How does a small protein grip a surface where exposed leucines sit among arginines and a lysine? Nonpolar side chains benefit from being covered, while charged ones give up their water only at a price. This site on a flavin reductase from Streptosporangiales poses both problems to a 69-residue minibinder. None of these binders has been made or tested, so all structures and binding effects are predictions.

The target: MNGTAGDEPVPGPASVSPGGTGGGPPDGFVESMAQLAAGVGVVCVRDGRDDLGVTVTALTSISLDPPLFMVSLATASYVSEVLDRVDRWAVSLLGGSQATIASRFASKGRPGARLLLAGTPHHRGAASEALIVEGGVAALECETVQRVTAGDHTLFIARVLAVPYVEDTRPPLLRLRSRYRALS

The starting binder: DDDDEDDDISTPAGRRRTIIPLMILLLWFIKNPEKVRSEDNEDYENYEEDAQDVIEELIQQIIQLLKQL

Computed backbone of the complex, before any changes:
């Protein structure tokens, strides 16, 4: 029994993920994930009158036919709670000059997406009704088709409904070794 | 609710309307630098540098808009 918090709900055992070395992941896990260079996206979703967003690096193309894309979000995060009940959202893949946009949307307790985008060009996606950040390398509008709880994260697998833009001459933003970097 | 983005910074009025939310956002980051970190990665070693970069950019955006008034 590790908790002294009485009857506070504990997230269930990680039956779909290997849990289980005492005291967290094996040594070096976080450090090894930092070596995996990743693109940087901002997921936005509209929830009634609110616009919410979060920076994500756990993202990938899944399938061409049907066209599927995936993001992985911490299950306890507010955006993950909204994505459990709102099916349509957008992701903006950031450009190399947009590291500070990534940092704004990665902040815990952050204000809403419209304030985070102060001074930053953006528009509302026609298919998703979510905010789309301009100035990046691409954007996708998505509709979730499957949700998978995996340890402390939820995978949102979505059909790509629309591609508002692709900019293939702009360097992408990357996350590598715990820092934002631009190619070139 | 407001339009998606209706503050056209090519006009003086749009620049004035943009400065206020930038100042609000700047104050949030000044008060909360330790909150800046990736949802996917608990990178404690670099979060203060990321917060400082945001603060510096917001200051420069505000300065540039003020110079254009």
């Amino acid at each position: 029994m590790n908790g002294t918090a009485g009857d506070e709900p504990v997230p269930g055992p990680a039956s779909v993920s290997p849990g289980g070395t005492g005291g967290g992941p094996p040594d070096g896990f976080v450090e090894s994930m930092a070596q995996l260079a990743a693109g940087v996206g901002v997921v936005c979703v509209r929830d009634g009158r609110d616009d919410l967003g979060v920076t994500v690096t756990a993202l990938t193309s899944i399938s061409l036919d049907p066209p599927l894309f995936m993001v992985s979000l911490a299950t306890a995060s507010y955006v993950s709670e909204v994505l459990d009940r709102v099916d349509r959202w957008a992701v903006s893949l950031l450009g190399g000059s947009q590291a500070t946009i990534a940092s704004r949307f990665a902040s815990k307790g952050r204000p809403g997406a419209r304030l985070l985008l102060a001074g930053t060009p953006h528009h509302r996606g026609a298919a998703s009704e979510a905010l789309i950040v301009e100035g990046g390398v691409a954007a996708l509008e998505c509709e979730t088709v499957q949700r998978v709880t995996a340890g402390d994260h939820t995978l949102f697998i979505a059909r790509v409904l629309a591609v508002p833009y692709v900019e293939d001459t702009r360097p992408p933003l990357l996350r590598l070794r715990s820092r934002y970097r631009a190619l070139s | 609710d407001d339009d998606d983005e209706d503050d056209d910074i090519s006009t003086p009025a749009g620049r004035r309307r943009t400065i206020i939310p930038l100042m609000i956002l700047l104050l949030w980051f000044i008060k909360n630098p330790e909150k800046v970190r990736s949802e996917d990665n608990e990178d404690y070693e670099n979060y203060e540098e990321d917060a400082q970069d945001v603060i510096e950019e917001l200051i420069q955006q505000i300065i540039q808009l003020l110079k254009q008034l």

Each mutant is built on the best design so far, called the reference, and its replacements carry forward only if it improves on that design. Replacements always refer to the binder.

In this model, E5Y with N41W appears to leave the binder no better or worse at binding. Loop position 5 has no lasting contact either way. W41, also in a loop, reaches target V30 and the binder shifts, but the added nonpolar contact brings no net gain.

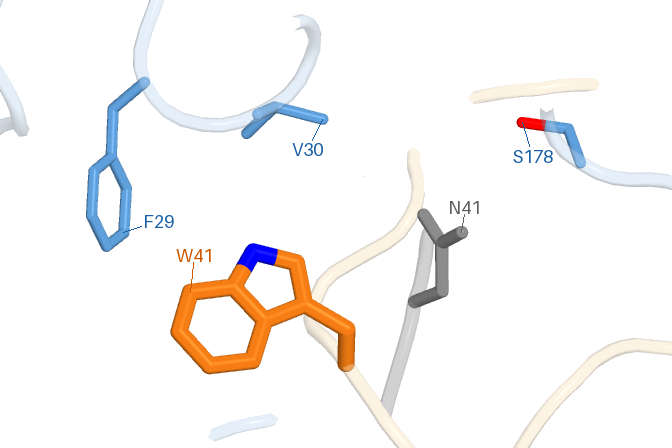
N41W near target F29, V30 and S178, with the old side chain gray, the new one orange and target residues blue. The close-ups each come from a single predicted structure, whose polar contacts are dashed; the discussion ignores those that don't recur across predictions.

The D40E, V54I mutant is predicted to bind more strongly and becomes the reference. In helix 3, isoleucine keeps valine's contacts with target T100 and R104 and adds S103, which binder V36 largely relinquishes. Loop residue E40 finds no steady partner here. The extra carbon at 54 may fill space better, though the two replacements are not separated.

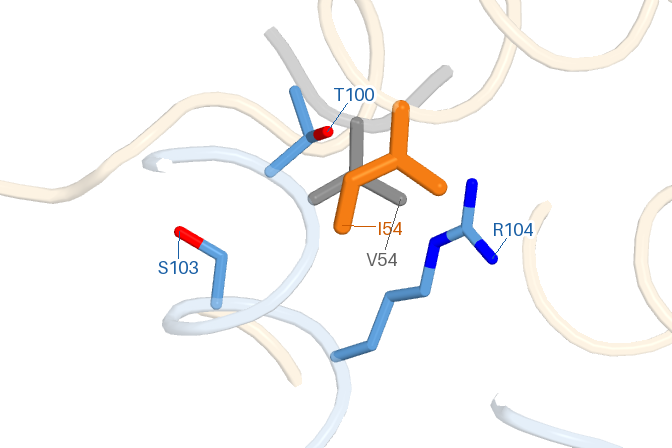
V54I beside target T100, S103 and R104.

The P21M, D50E mutant shows better predicted binding, and both replacements carry forward. In helix 1, methionine rests against target L115 and A118, which proline only grazes. In helix 3, D50 has no stable contact in the reference, whereas the longer glutamate forms a salt bridge with target R175, hydrogen-bonds to S103 and lies against Y180. Added reach plausibly helps at both positions.

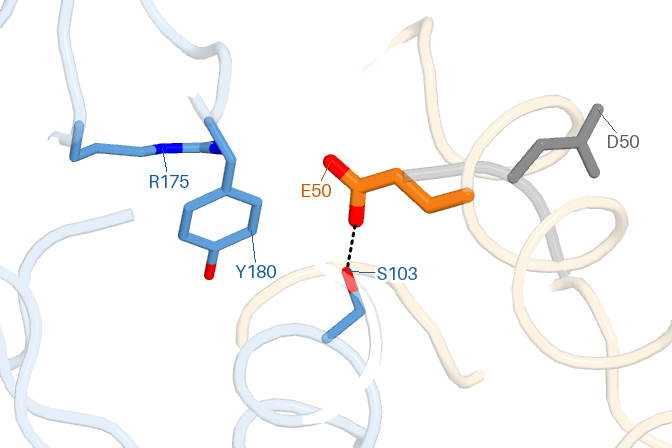
D50E with target S103, R175 and Y180.

L25A with E45D, against the reference, computes as equivalent. Alanine in helix 1 keeps target L115 but loses R104 and L116, while loop position 45 stays uninvolved. The binder shifts, trading E39's salt bridge to target R110 for one between D4 and target R124. Binder M21 and L22 also reach target R114 and G119, respectively, perhaps compensating for the smaller side chain.

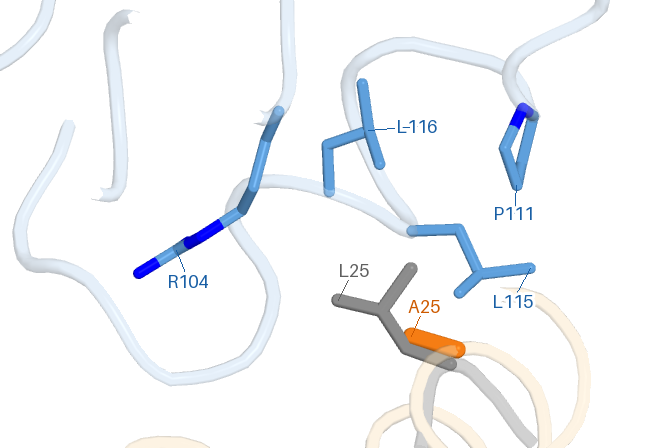
L25A among target R104, P111, L115 and L116.

Checked in silico, N41D with E45D looks like a wash. Previously unengaged, position 41 gains a salt bridge to target R175, and position 45 still has no partner. An ion pair on a loop may barely repay the cost of shedding water.

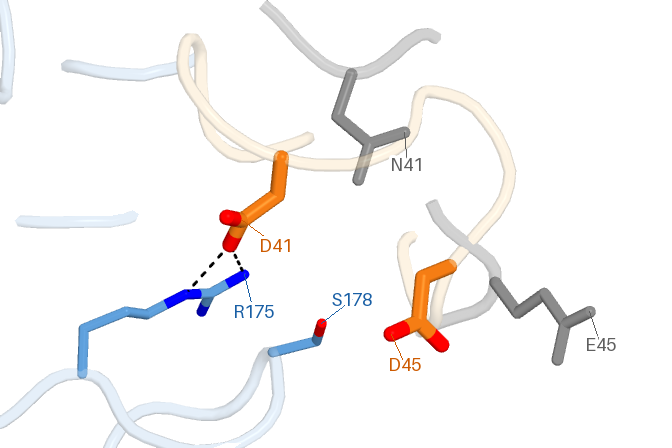
N41D and E45D with target R175 and S178, the old binder overlaid on the new pose.

The binder takes E40D and E57D, with no net effect on predicted binding. E40, which hydrogen-bonds to target H153 in the current reference, gives way to an aspartate paired with target R175. In helix 3, D57 preserves glutamate's hydrogen bond to target T100 and salt bridge to R104, so either acid seems adequate.

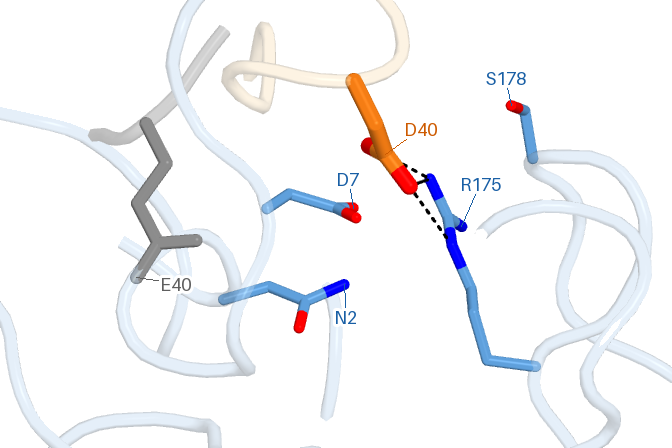
E40D near target R175 and S178, the old binder overlaid on the new pose.

In the model, D7L with D53S leaves binding about where it was. Loop position 7 loses a glancing contact with target H122, and position 53 in helix 3 only brushes target T100 either way. Binder E49 loses its salt bridge to target R179 without evident cost.

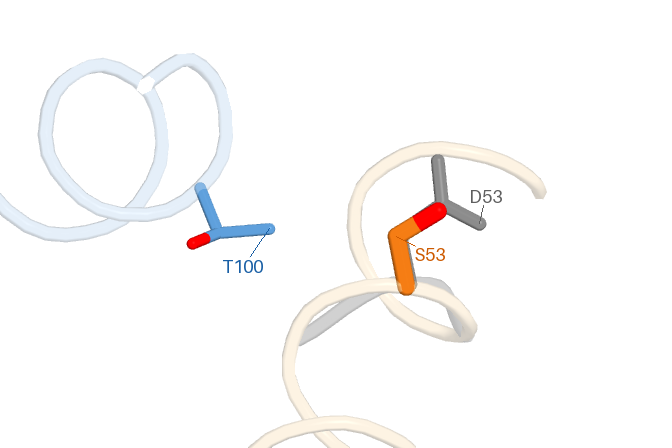
D53S beside target T100.

The L25W, D53H mutant is predicted to bind far less strongly than the reference. No reliable bound arrangement emerges, so its contacts cannot be read. L25 ordinarily nestles among target R104, L115 and L116, while D53 is peripheral. Crowding by the bulky tryptophan is a reasonable guess, although histidine may contribute.

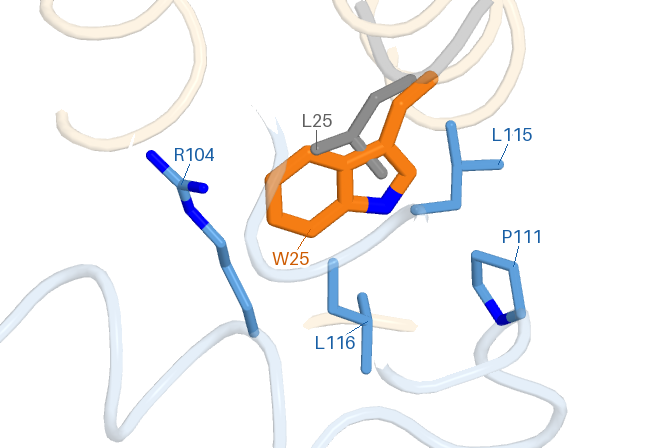
L25W overlaid on the earlier pose, with target R104, P111, L115 and L116.

The E40T, E50H mutant shows poorer computed binding. Threonine loses the hydrogen bond to target H153. Histidine merely skims target S103, giving up glutamate's hydrogen bond there and its contacts with R175 and Y180. The bridge from E49 to target R179 also disappears. Removing two acids probably suits this arginine-rich surface badly.

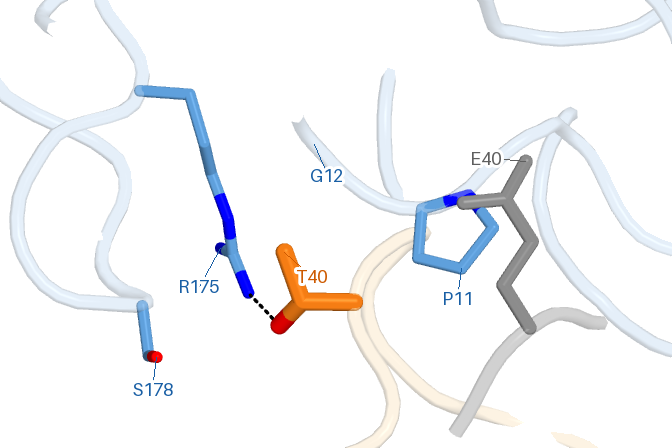
E40T with target P11, G12, R175 and S178, the old binder overlaid on the new pose.

V36F with N41Y, against the reference, is modelled as weaker. In helix 2, valine lightly touches target S103, A106 and S107, and phenylalanine retains only the last. Y41 just grazes target V30. Neither ring finds real packing, and binder F29 loses target L116, which may outweigh new hydrogen bonds to target S178 and R104.

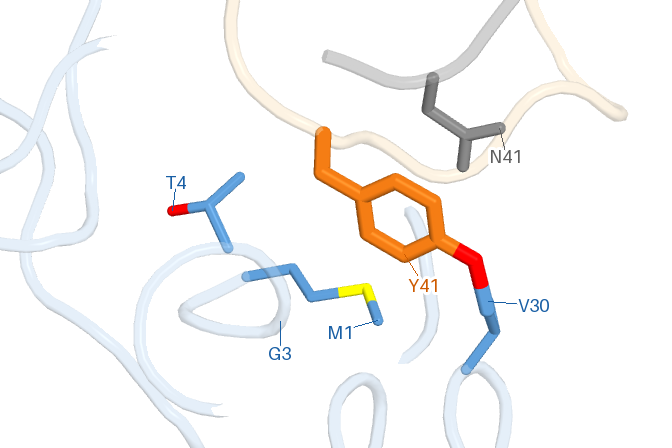
N41Y with target M1, G3, T4 and V30, the old binder overlaid on the new pose.

Checked computationally, L22P with E49R looks like a major downgrade. Proline keeps leucine's contact with target A118, but it lacks a backbone NH and could distort helix 1, where M21 loses that same partner. In helix 3, arginine turns a salt bridge with target R179 into a meeting of positive charges. Either could do the damage.

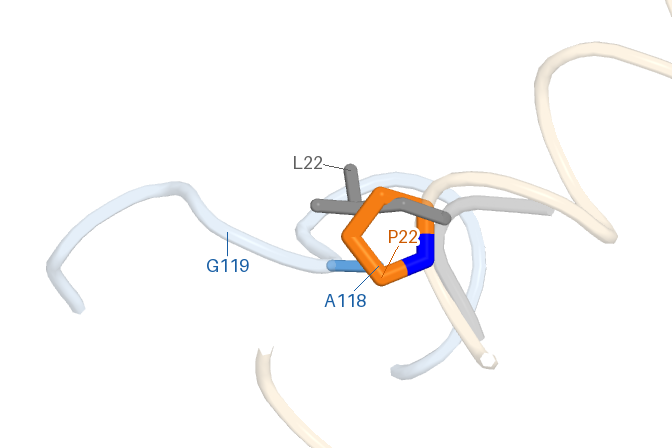
L22P beside target A118 and G119.

With M21W and F29M in helix 1, what follows is a large predicted impairment. W21 still covers target L115 and A118, but M29 loses phenylalanine's hold on target R104 and L116. Binder E50 also loses its hydrogen bond to target S103. A flexible chain may substitute poorly for the flat ring at 29, though extra bulk at 21 could also hurt.

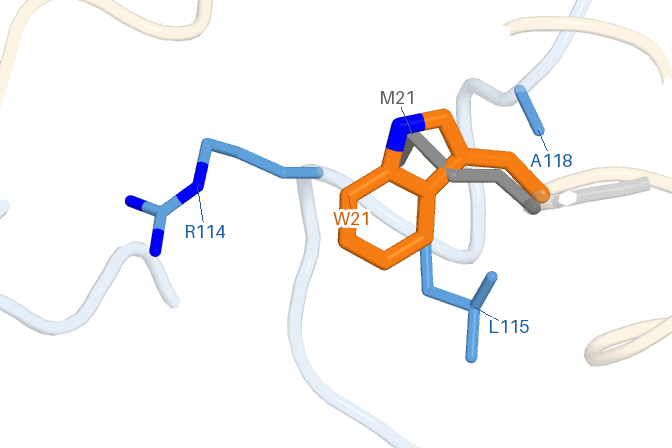
M21W with target R114, L115 and A118.

In this model, V36S with E40Y appears to leave the binder much worse at binding. Serine keeps only a faint contact with target S107, and tyrosine loses the hydrogen bond to target H153. Binder F29 parts from target L116, as in the mutant containing V36F, hinting that valine helps position its neighbors.

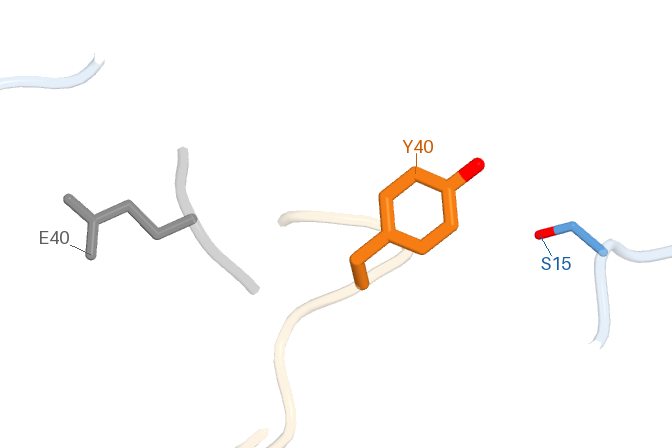
E40Y with target S15, the old binder overlaid on the new pose.

The L25M, L58Q mutant is expected to bind less strongly than the reference. Methionine retains target L115 and L116 but loses R104, a loss tolerated in the mutant containing L25A. Position 58 hardly meets target R104 either way. These contacts explain little, though polar glutamine might disturb how helix 3 packs within the binder.

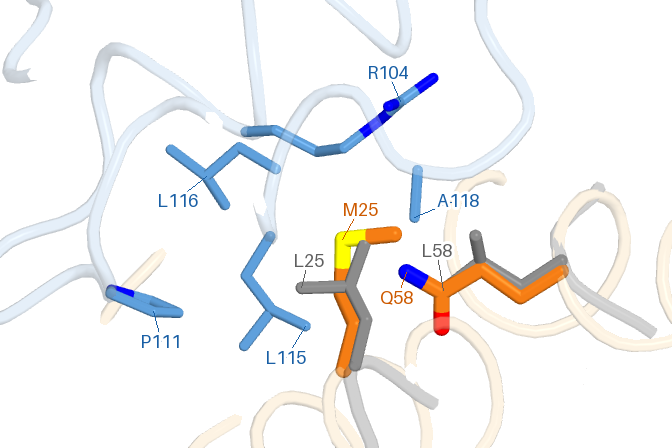
L25M and L58Q with target R104, L115 and L116.

The S38G, Y44N mutant shows better predicted binding and becomes the reference. Glycine brushes target K108 as well as A106, which serine already skims. Asparagine gives up tyrosine's packing and hydrogen bond at target S178. Nearby, however, binder D43 gains a backbone hydrogen bond to that serine, and binder N46 bonds to its backbone and to target R179. The smaller residues may let the loop settle more favorably.

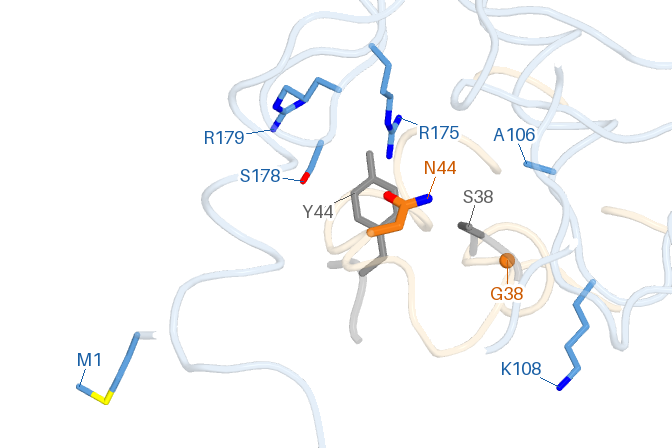
S38G and Y44N with target A106, K108, R175, S178 and R179.

N44W with D53S, against this reference, computes as weaker. Tryptophan loses asparagine's light contacts with target R175 and S178, while position 53 still grazes target T100. Binder D43 loses its bond to target S178, and E50 its packing against target S103. Since D53S was tolerated in another pairing, bulk in the loop is the likelier cause.

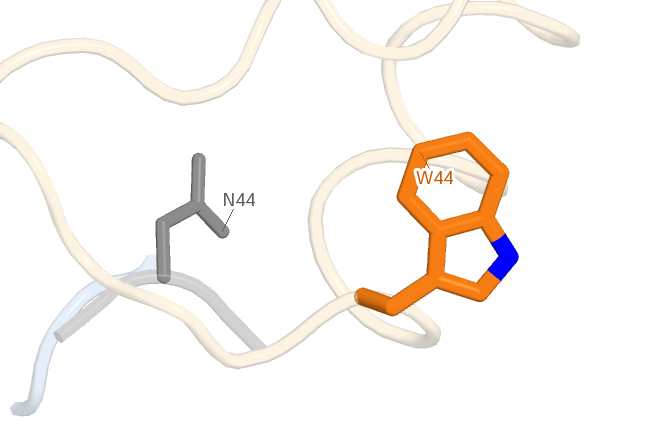
N44W, with the old binder overlaid on the new pose.

Checked in silico, E39Q with Q61Y looks like a steep downgrade. Loop position 39 loses its charge and a fleeting contact with target K108. In helix 3, position 61 keeps a slight touch on target R104 but leaves A118 and G119. The harm may be indirect, since binder D43, N46 and E50 lose contacts with target S178, R179 and S103, respectively.

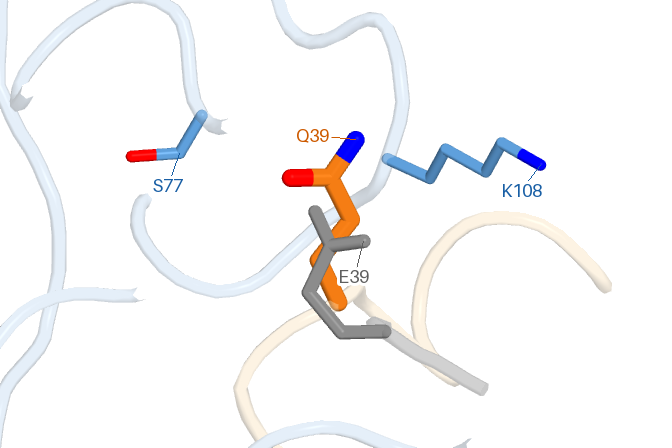
E39Q with target S77 and K108.

The binder takes G38L and Q61E, and predicted binding is impaired. Leucine packs against target T55, A106 and R175, far more closely engaged than glycine, while E61 keeps glutamine's marginal contacts. Yet D43 again loses its bond to target S178, and E50 its packing against target S103. The new contacts may come at the expense of the loop's fit.

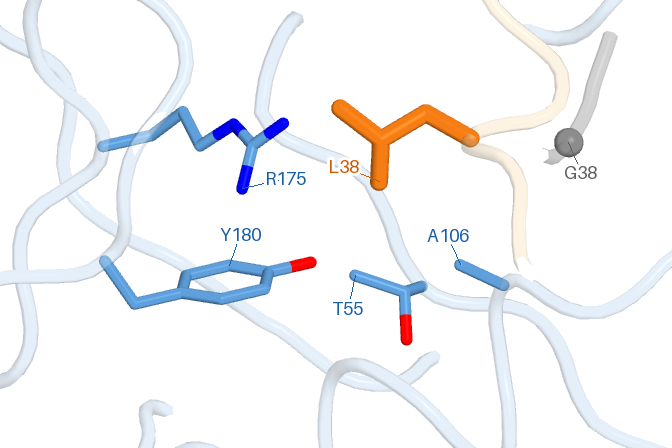
G38L with target T55, A106, R175 and Y180, the old binder overlaid on the new pose.

The best design overall carries P21M, S38G, D40E, Y44N, D50E and V54I, and is predicted to bind far better than the start, with a confidently modelled interface.

Its sequence: DDDDEDDDISTPAGRRRTIIMLMILLLWFIKNPEKVRGEENEDNENYEEEAQDIIEELIQQIIQLLKQL

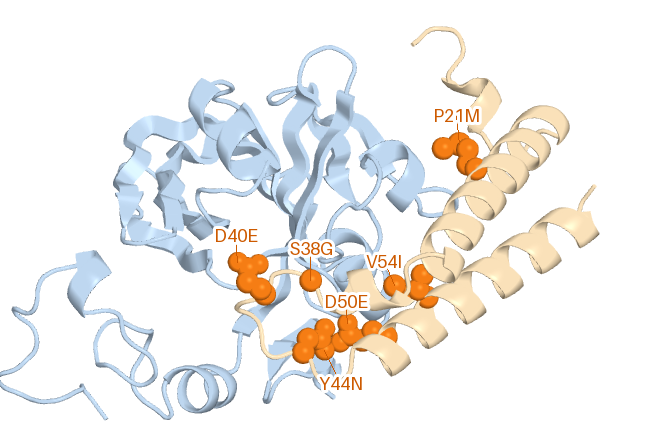
The final complex, with the target pale blue, the binder pale orange and side chains that differ from the start as orange spheres.

For this target, the predictions favor a nonpolar face on helix 1. Binder M21, L22, I24 and L25 cover the target's L115, L116 and A118 patch, and aromatic F29 meets target R104 and L116. Binder W28 lies along the target loop from S107 to P111, and K35 pairs backbones with target K108, though neither is varied here.

On helix 3, they favor acids facing arginines: binder E49, E50 and E57 opposite target R179, R175 and R104, with nonpolar I54 packed alongside. The longer acid appears useful at 50, while 57 accepts either. In the preceding loop, small residues at 38 and 44 accompany hydrogen bonds from binder D43 and N46 to target S178 and R179.

Because replacements come in pairs, the cautions are inferences. The predictions argue against tryptophan at 25, proline at 22, removing the ring at 29 or the valine at 36, losing the acids at 39, 49 or 50, and adding bulk at 38 or 44, even when that bulk makes new contacts of its own.